# Molecular recognition of a Kyrpidia XRE-family regulator by a minibinder

An arginine projects from a helix of the target, an XRE-family transcriptional regulator from Kyrpidia, into a cluster of aromatic side chains on the starting minibinder. Arginine has a double character: its charged tip donates hydrogen bonds, while its aliphatic stem offers a nonpolar surface.

Target sequence: MTGLTRLEILRRARGWTQTDVSRMIGVSGGLISHIERRVRSSYPKLRRALSELYGVPEESLFDDLGMARLIDAEALRRLAG

Starting binder, 65 residues: QSEEELETAKDLLEMLKFLEKNPKYSPEFIEAIKEELRKGGFDPDDKNLKSKARKLYKELLKKNQ

Here is the predicted structure of the unmutated complex.
Amino acid sequence: MTGLTRLEILRRARGWTQTDVSRMIGVSGGLISHIERRVRSSYPKLRRALSELYGVPEESLFDDLGMARLIDAEALRRLAG
Amino acid sequence: QSEEELETAKDLLEMLKFLEKNPKYSPEFIEAIKEELRKGGFDPDDKNLKSKARKLYKELLKKNQ
Repeated sequence: MTGLTRLEILRRARGWTQTDVSRMIGVSGGLISHIERRVRSSYPKLRRALSELYGVPEESLFDDLGMARLIDAEALRRLAG
Repeated sequence: QSEEELETAKDLLEMLKFLEKNPKYSPEFIEAIKEELRKGGFDPDDKNLKSKARKLYKELLKKNQ
């Protein structure tokens, strides 16, 4: 189980494909897939574009290394108490 | 950390909203969301879970002011 990124949940909630997102922000075809699957870290212009697209801060989408943030089940567990 | 708790509560709400609005989405993705909820100690079949999550999020917002 590789886990879920916040990016994938946001995209699917809007009914968008990865190709849709790449077209909206003007990036190459497979980049969104690679970023969402954490195969590749993001770069500053991409982080800004996705933050603007989804309407959330960059820090909520990407960690300090530029990797897409995962849903964290241990954090959920701590929240549940 | 209070910022971590707030972001986690947002994740919880987003997952629950997805399940409510998209009950017939890809079964594999629906199950993936449910599995993350179960790992986090939440019952995805609890009909009151979304309202509980909203209440928690609002309380966390107050704590972080």

All structures and outcomes here are model predictions, not experimental results.

That arginine is target Arg12, and around it lie binder Phe18, Tyr25 and Phe29. The binder's first helix also reaches target Arg6 and a nonpolar stretch formed by Ile71, Ala75, Leu76 and Leu79. Its second helix meets target Leu4 and Ile9, and its third touches target Leu79. Each mutant is made from, and compared with, the incumbent, the best design so far.

## 1. Positions 18 and 25

Valine in place of Phe18, with glutamine in place of Tyr25, is predicted to be beneficial. Val18, in helix 1, still rests against target Arg12 and Ala13, and Gln25, in the following loop, preserves the hydrogen bond to Arg12. Binder Glu7, Glu14 and Met15 gain packing against target Arg6, Leu10 and Ile9, respectively, while binder Leu12 and Lys39 draw away from target Leu76 and Ala73. Smaller side chains may let helix 1 settle more closely, though neither mutation can be credited alone. This mutant becomes the incumbent.

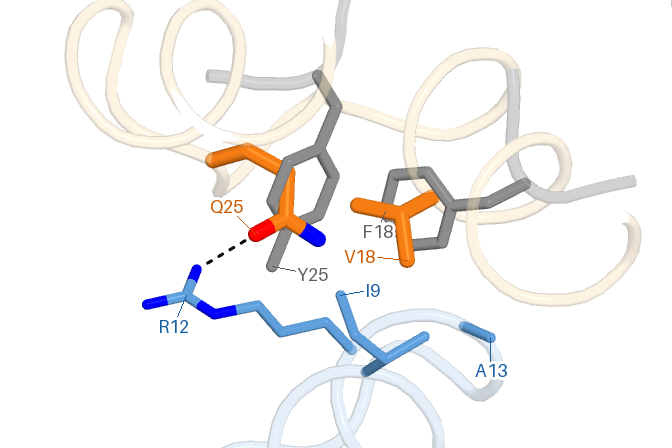
Valine in place of Phe18 and glutamine in place of Tyr25, with old side chains gray, new ones orange, and target Ile9, Arg12 and Ala13 blue. The close-ups each come from a single predicted structure, whose polar contacts are dashed; the text counts only contacts that most of the models share.

## 2. Positions 4 and 8

With glutamine in place of Glu4 and methionine in place of Thr8, the mutant ranks lower and is set aside. Both lie in helix 1. Neutral Gln4 loses the salt bridge to target Arg78, and Met8 touches target Ala75 and Leu79 but misses Leu76, which threonine reaches. The lost charge, the longer side chain or both could be responsible.

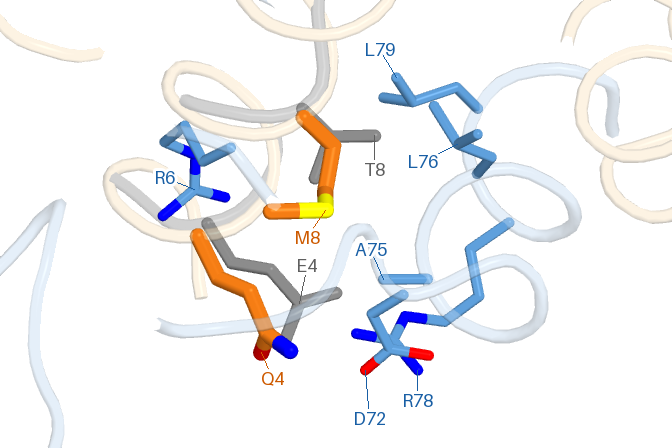
Methionine in place of Thr8 and glutamine in place of Glu4, with target Ala75, Leu76, Arg78 and Leu79.

## 3. Positions 29 and 41

Aspartate in place of Phe29 and arginine in place of Gly41 are together predicted to be neutral. In helix 2, the ring's broad contact with target Leu4, Glu8, Ile9 and Arg12 narrows to Arg12 alone, now with a salt bridge. Loop residue Arg41 lies against target Arg77 despite their like charges. New interactions may offset the lost nonpolar contact. The incumbent stays.

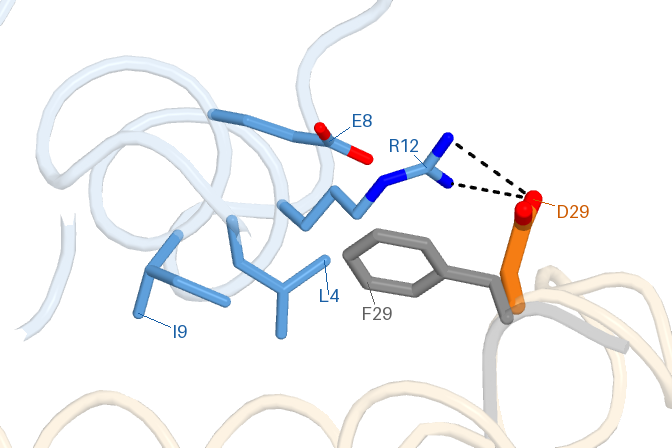
Aspartate in place of Phe29, with target Leu4, Glu8, Ile9 and Arg12.

## 4. Positions 17 and 60

Histidine in place of Lys17, with proline in place of Leu60, is predicted to be severely deleterious. In the incumbent, which is retained, Lys17 touches target Ala13 and Leu60 only grazes target Leu79. The mutant cannot be placed reliably on the target. Proline lacks the amide hydrogen that a helix needs, so damage to helix 3 is a plausible cause.

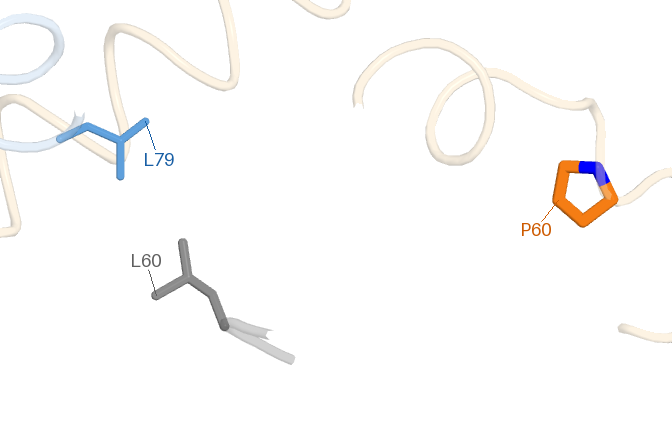
Proline in place of Leu60, laid onto the incumbent's pose, with target Leu79.

## 5. Positions 18 and 25

The mutant with phenylalanine in place of Val18 and aspartate in place of Gln25 ranks far lower and is dropped. Phe18 meets target Arg12 and Ala13 as valine does, while Asp25 exchanges glutamine's hydrogen bond and packing for a salt bridge to Arg12. Distant contacts shift, and the backbone hydrogen bond between binder Gly40 and target Arg77 disappears. The pair may reseat the binder at a cost that the charge match cannot repay.

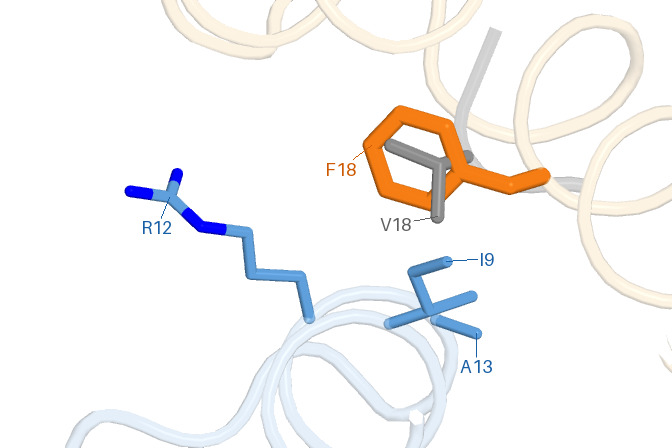
Phenylalanine in place of Val18, with target Ile9, Arg12 and Ala13.

## 6. Positions 29 and 36

Tryptophan in place of Phe29 and aspartate in place of Glu36 are expected to give a weaker binder. Both are in helix 2. The indole keeps all of phenylalanine's partners and adds a hydrogen bond to target Glu8, and Asp36 still touches target Leu4. These contacts do not explain the decline, and neither mutation is kept.

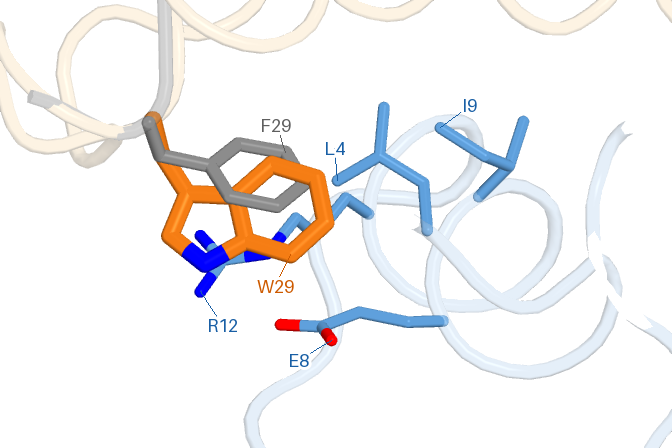
Tryptophan in place of Phe29, with target Leu4, Glu8, Ile9 and Arg12.

## 7. Positions 14 and 39

Aspartate in place of Glu14, with glutamine in place of Lys39, is predicted to be harmless. The shorter acid in helix 1 gives up target Leu10 and a salt bridge to target Arg14, touching Ala13 instead. Gln39 retains a backbone hydrogen bond to target Arg77. The bridge appears dispensable, but the incumbent stands.

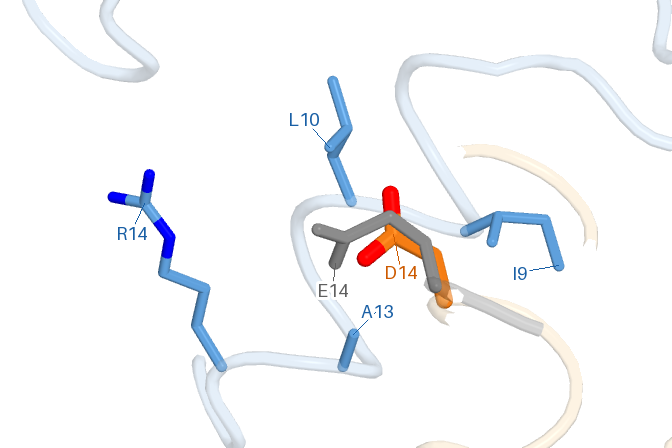
Aspartate in place of Glu14, with target Leu10, Ala13 and Arg14.

## 8. Positions 15 and 25

Leucine in place of Met15 and histidine in place of Gln25 are predicted to be harmful as a pair, and are not kept. His25 reproduces glutamine's contacts with target Arg12. Methionine spans target Ile9, Ile71 and Leu76, whereas the shorter, branched leucine reaches only Ile9, and binder Phe29 and Ile33 lose contact with that isoleucine. A looser nonpolar center may be the cause, although histidine could contribute.

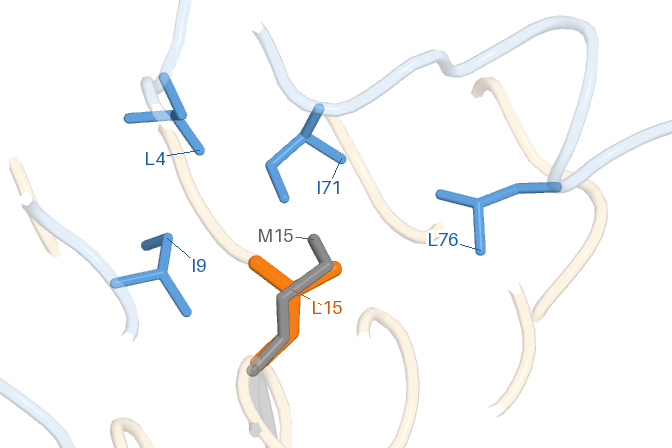
Leucine in place of Met15, with target Ile9, Ile71 and Leu76.

## 9. Positions 4 and 14

With aspartate in place of Glu4 and glutamine in place of Glu14, the mutant ranks about level with the incumbent, which remains. Asp4 has no lasting target contact, and Gln14 keeps only the packing against target Leu10. The salt bridges to target Arg78 and Arg14 thus vanish at little apparent cost, perhaps because water competes for these charges. This shifts suspicion in mutant 2 toward Met8.

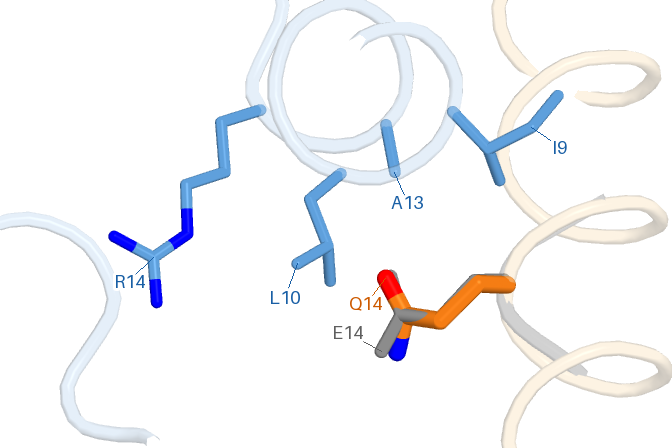
Glutamine in place of Glu14, with target Leu10, Ala13 and Arg14.

## 10. Positions 7 and 24

Alanine in place of Glu7, with aspartate in place of Lys24, is predicted to be neutral. Alanine removes a salt bridge and most of the packing against target Arg6, while loop position 24 has no steady target partner with either charge. Binder Asp11 also pairs with Arg6, which may make Glu7 redundant. The incumbent is unchanged.

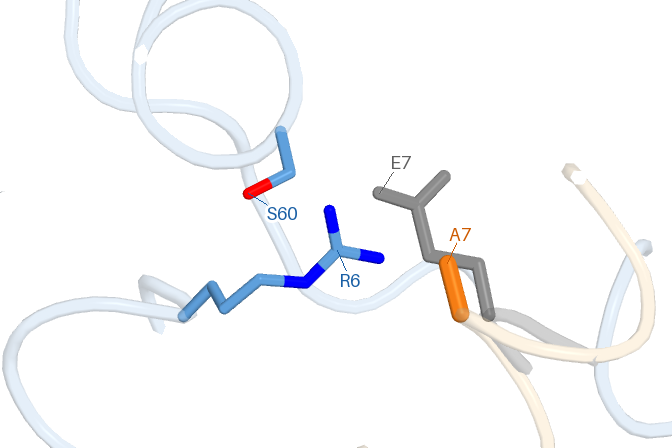
Alanine in place of Glu7, with target Arg6 and Ser60.

## 11. Positions 8 and 24

The mutant carrying phenylalanine in place of Thr8 and histidine in place of Lys24 is expected to be a weaker binder and is discarded. Position 24 still makes no lasting contact. Like methionine, Phe8 keeps target Ala75 and Leu79 but loses Leu76, and the bridge from binder Glu4 to target Arg78 breaks. Mutants 2 and 11 together suggest that this site suits a small side chain.

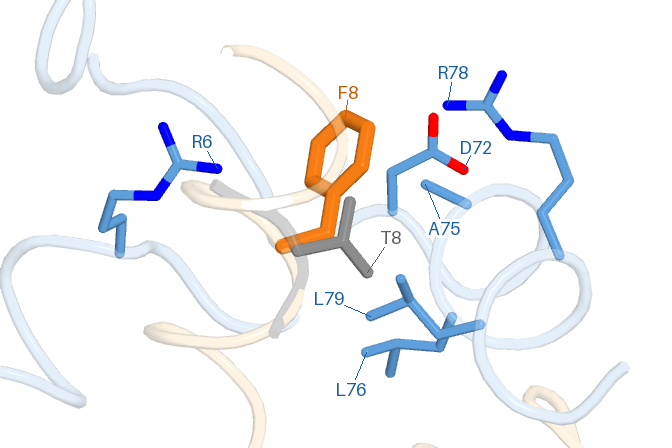
Phenylalanine in place of Thr8, with target Ala75, Leu76, Arg78 and Leu79.

## 12. Positions 11 and 12

Glutamate in place of Asp11, with serine in place of Leu12, is predicted to be very harmful. In the incumbent, Asp11 pairs with target Arg6 and touches Ile71, while Leu12 merely brushes target Leu76. No dependable bound arrangement emerges for the mutant, which is dropped. Leu12 may brace helix 1 within the binder's own core, a role ill suited to serine, but the longer acid could also matter.

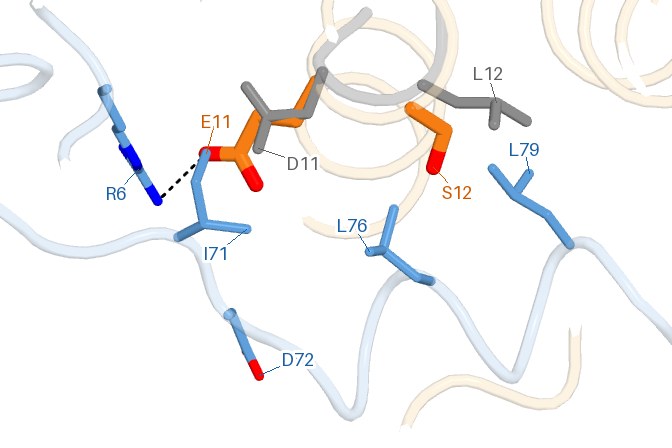
Glutamate in place of Asp11 and serine in place of Leu12, with target Arg6, Ile71 and Leu76.

## 13. Positions 11 and 15

Tryptophan in place of Asp11 and leucine in place of Met15 leave the ranking about the same. Trp11 forfeits the salt bridge but spreads across target Arg6, Leu10 and Ile71. Leu15 holds target Ile9 and Ile71 and loses Leu76, which binder Leu12 now touches. The added nonpolar contact may compensate for the missing charge and shorter reach. Neither mutation is carried forward.

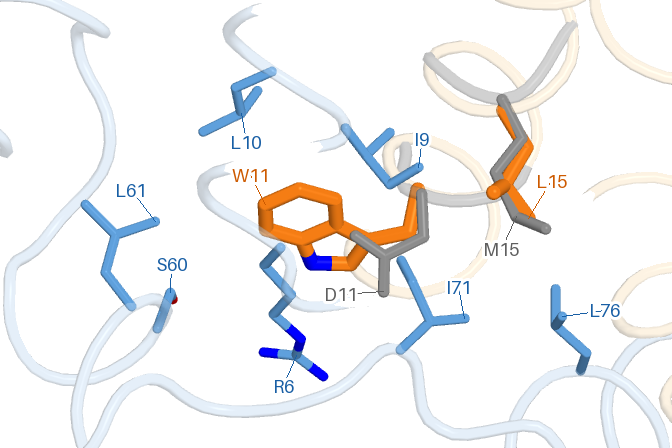
Tryptophan in place of Asp11 and leucine in place of Met15, with target Arg6, Ile9, Leu10, Ile71 and Leu76.

## 14. Positions 5 and 33

Arginine in place of Glu5, with proline in place of Ile33, is predicted to be deleterious. Arg5 keeps contact with target Leu79, and Pro33 adds target Leu4 to its Ile9 contact. However, binder Phe29 leaves target Leu4 and Glu8, and a backbone hydrogen bond between Phe29 and target Arg12 appears as the bond from binder Gln25 is lost. Proline probably distorts helix 2. The incumbent holds.

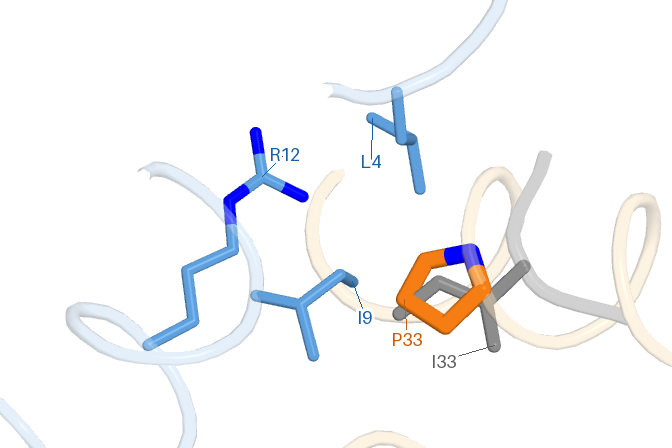
Proline in place of Ile33, with target Leu4, Ile9 and Arg12.

## 15. Positions 36 and 60

With isoleucine in place of Glu36 and serine in place of Leu60, the mutant ranks higher and becomes the incumbent. Position 36 still lies against target Leu4, now with a nonpolar side chain, and binder Ser60 only skims target Leu79, as leucine does. Binder Leu12 regains target Leu76, while binder Glu7 loses its packing against target Arg6. Matching hydrocarbon with hydrocarbon at Leu4 is a likely explanation, though the mutations are not tested separately.

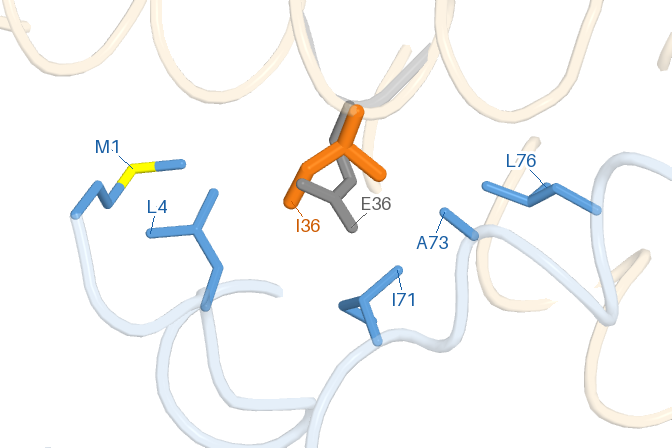
Isoleucine in place of Glu36, with target Met1, Leu4, Ile71, Ala73 and Leu76.

## 16. Positions 14 and 17

Phenylalanine in place of Glu14 and leucine in place of Lys17 are predicted to be harmless. Phe14 keeps target Leu10 and trades the salt bridge to Arg14 for contact with Ala13, which binder Leu17 touches as lysine does. Extra hydrophobicity on this part of helix 1 seems to earn little, and the incumbent stays.

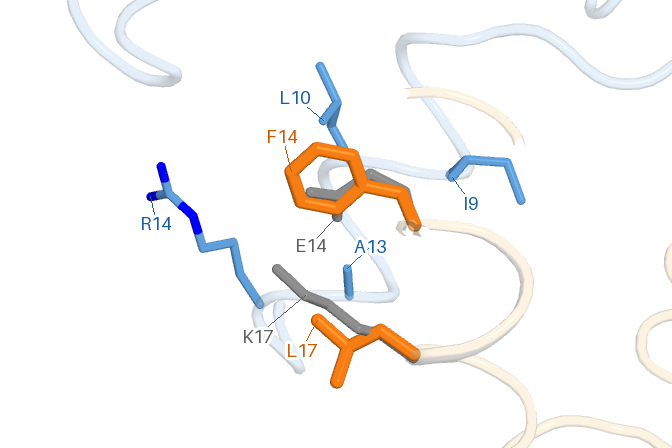
Phenylalanine in place of Glu14 and leucine in place of Lys17, with target Leu10, Ala13 and Arg14.

## 17. Positions 36 and 56

Valine in place of Ile36, with serine in place of Leu56, is expected to give a much weaker binder and is not adopted. In the incumbent, Ile36 meets target Leu4, and Leu56, in helix 3, meets target Leu79. The mutant's placement is too uncertain to assign contacts. Serine is the more drastic change and may undermine both fold and interface, but valine's share is unknown.

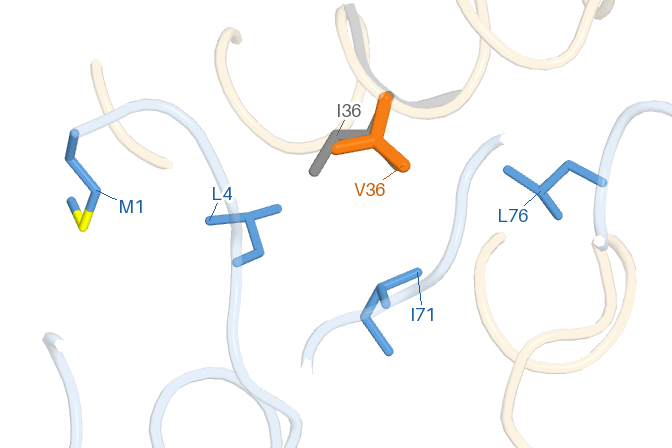
Valine in place of Ile36, with target Met1, Leu4, Ile71 and Leu76.

## The resulting design

The best design is mutant 15, which carries Val18, Gln25, Ile36 and Ser60. It ranks far higher than the start, and its interface is predicted with confidence.

Final sequence: QSEEELETAKDLLEMLKVLEKNPKQSPEFIEAIKEILRKGGFDPDDKNLKSKARKLYKESLKKNQ

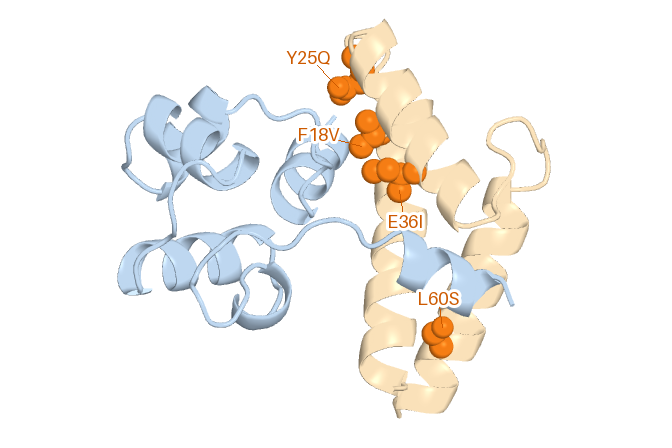
The whole final complex, with the target pale blue, the binder pale orange and side chains that differ from the start as orange spheres.

## What this target wants

The predictions favor close-fitting cover for the target's nonpolar surface. Binder Met15 spans target Ile9, Ile71 and Leu76; binder Phe29, Ile33 and Ile36 cover target Leu4 and Ile9; and binder Thr8, Leu12, Phe42 and Leu56 surround target Leu76 and Leu79. At target Arg12, the preferred combination is a compact nonpolar residue at binder position 18 and a neutral hydrogen-bonding one at 25. Backbone hydrogen bonds link binder positions 39 and 40 to target Arg77.

The salt bridges from binder positions 4, 7 and 14 appear negotiable, and positions 11 and 29 can exchange chemistry in mutants that gain other contacts. Because the mutations come in pairs, individual liabilities remain inferences, but the predictions disfavor designs with bulk at binder position 8, proline within helix 2 or 3, or serine in place of Leu12 or Leu56.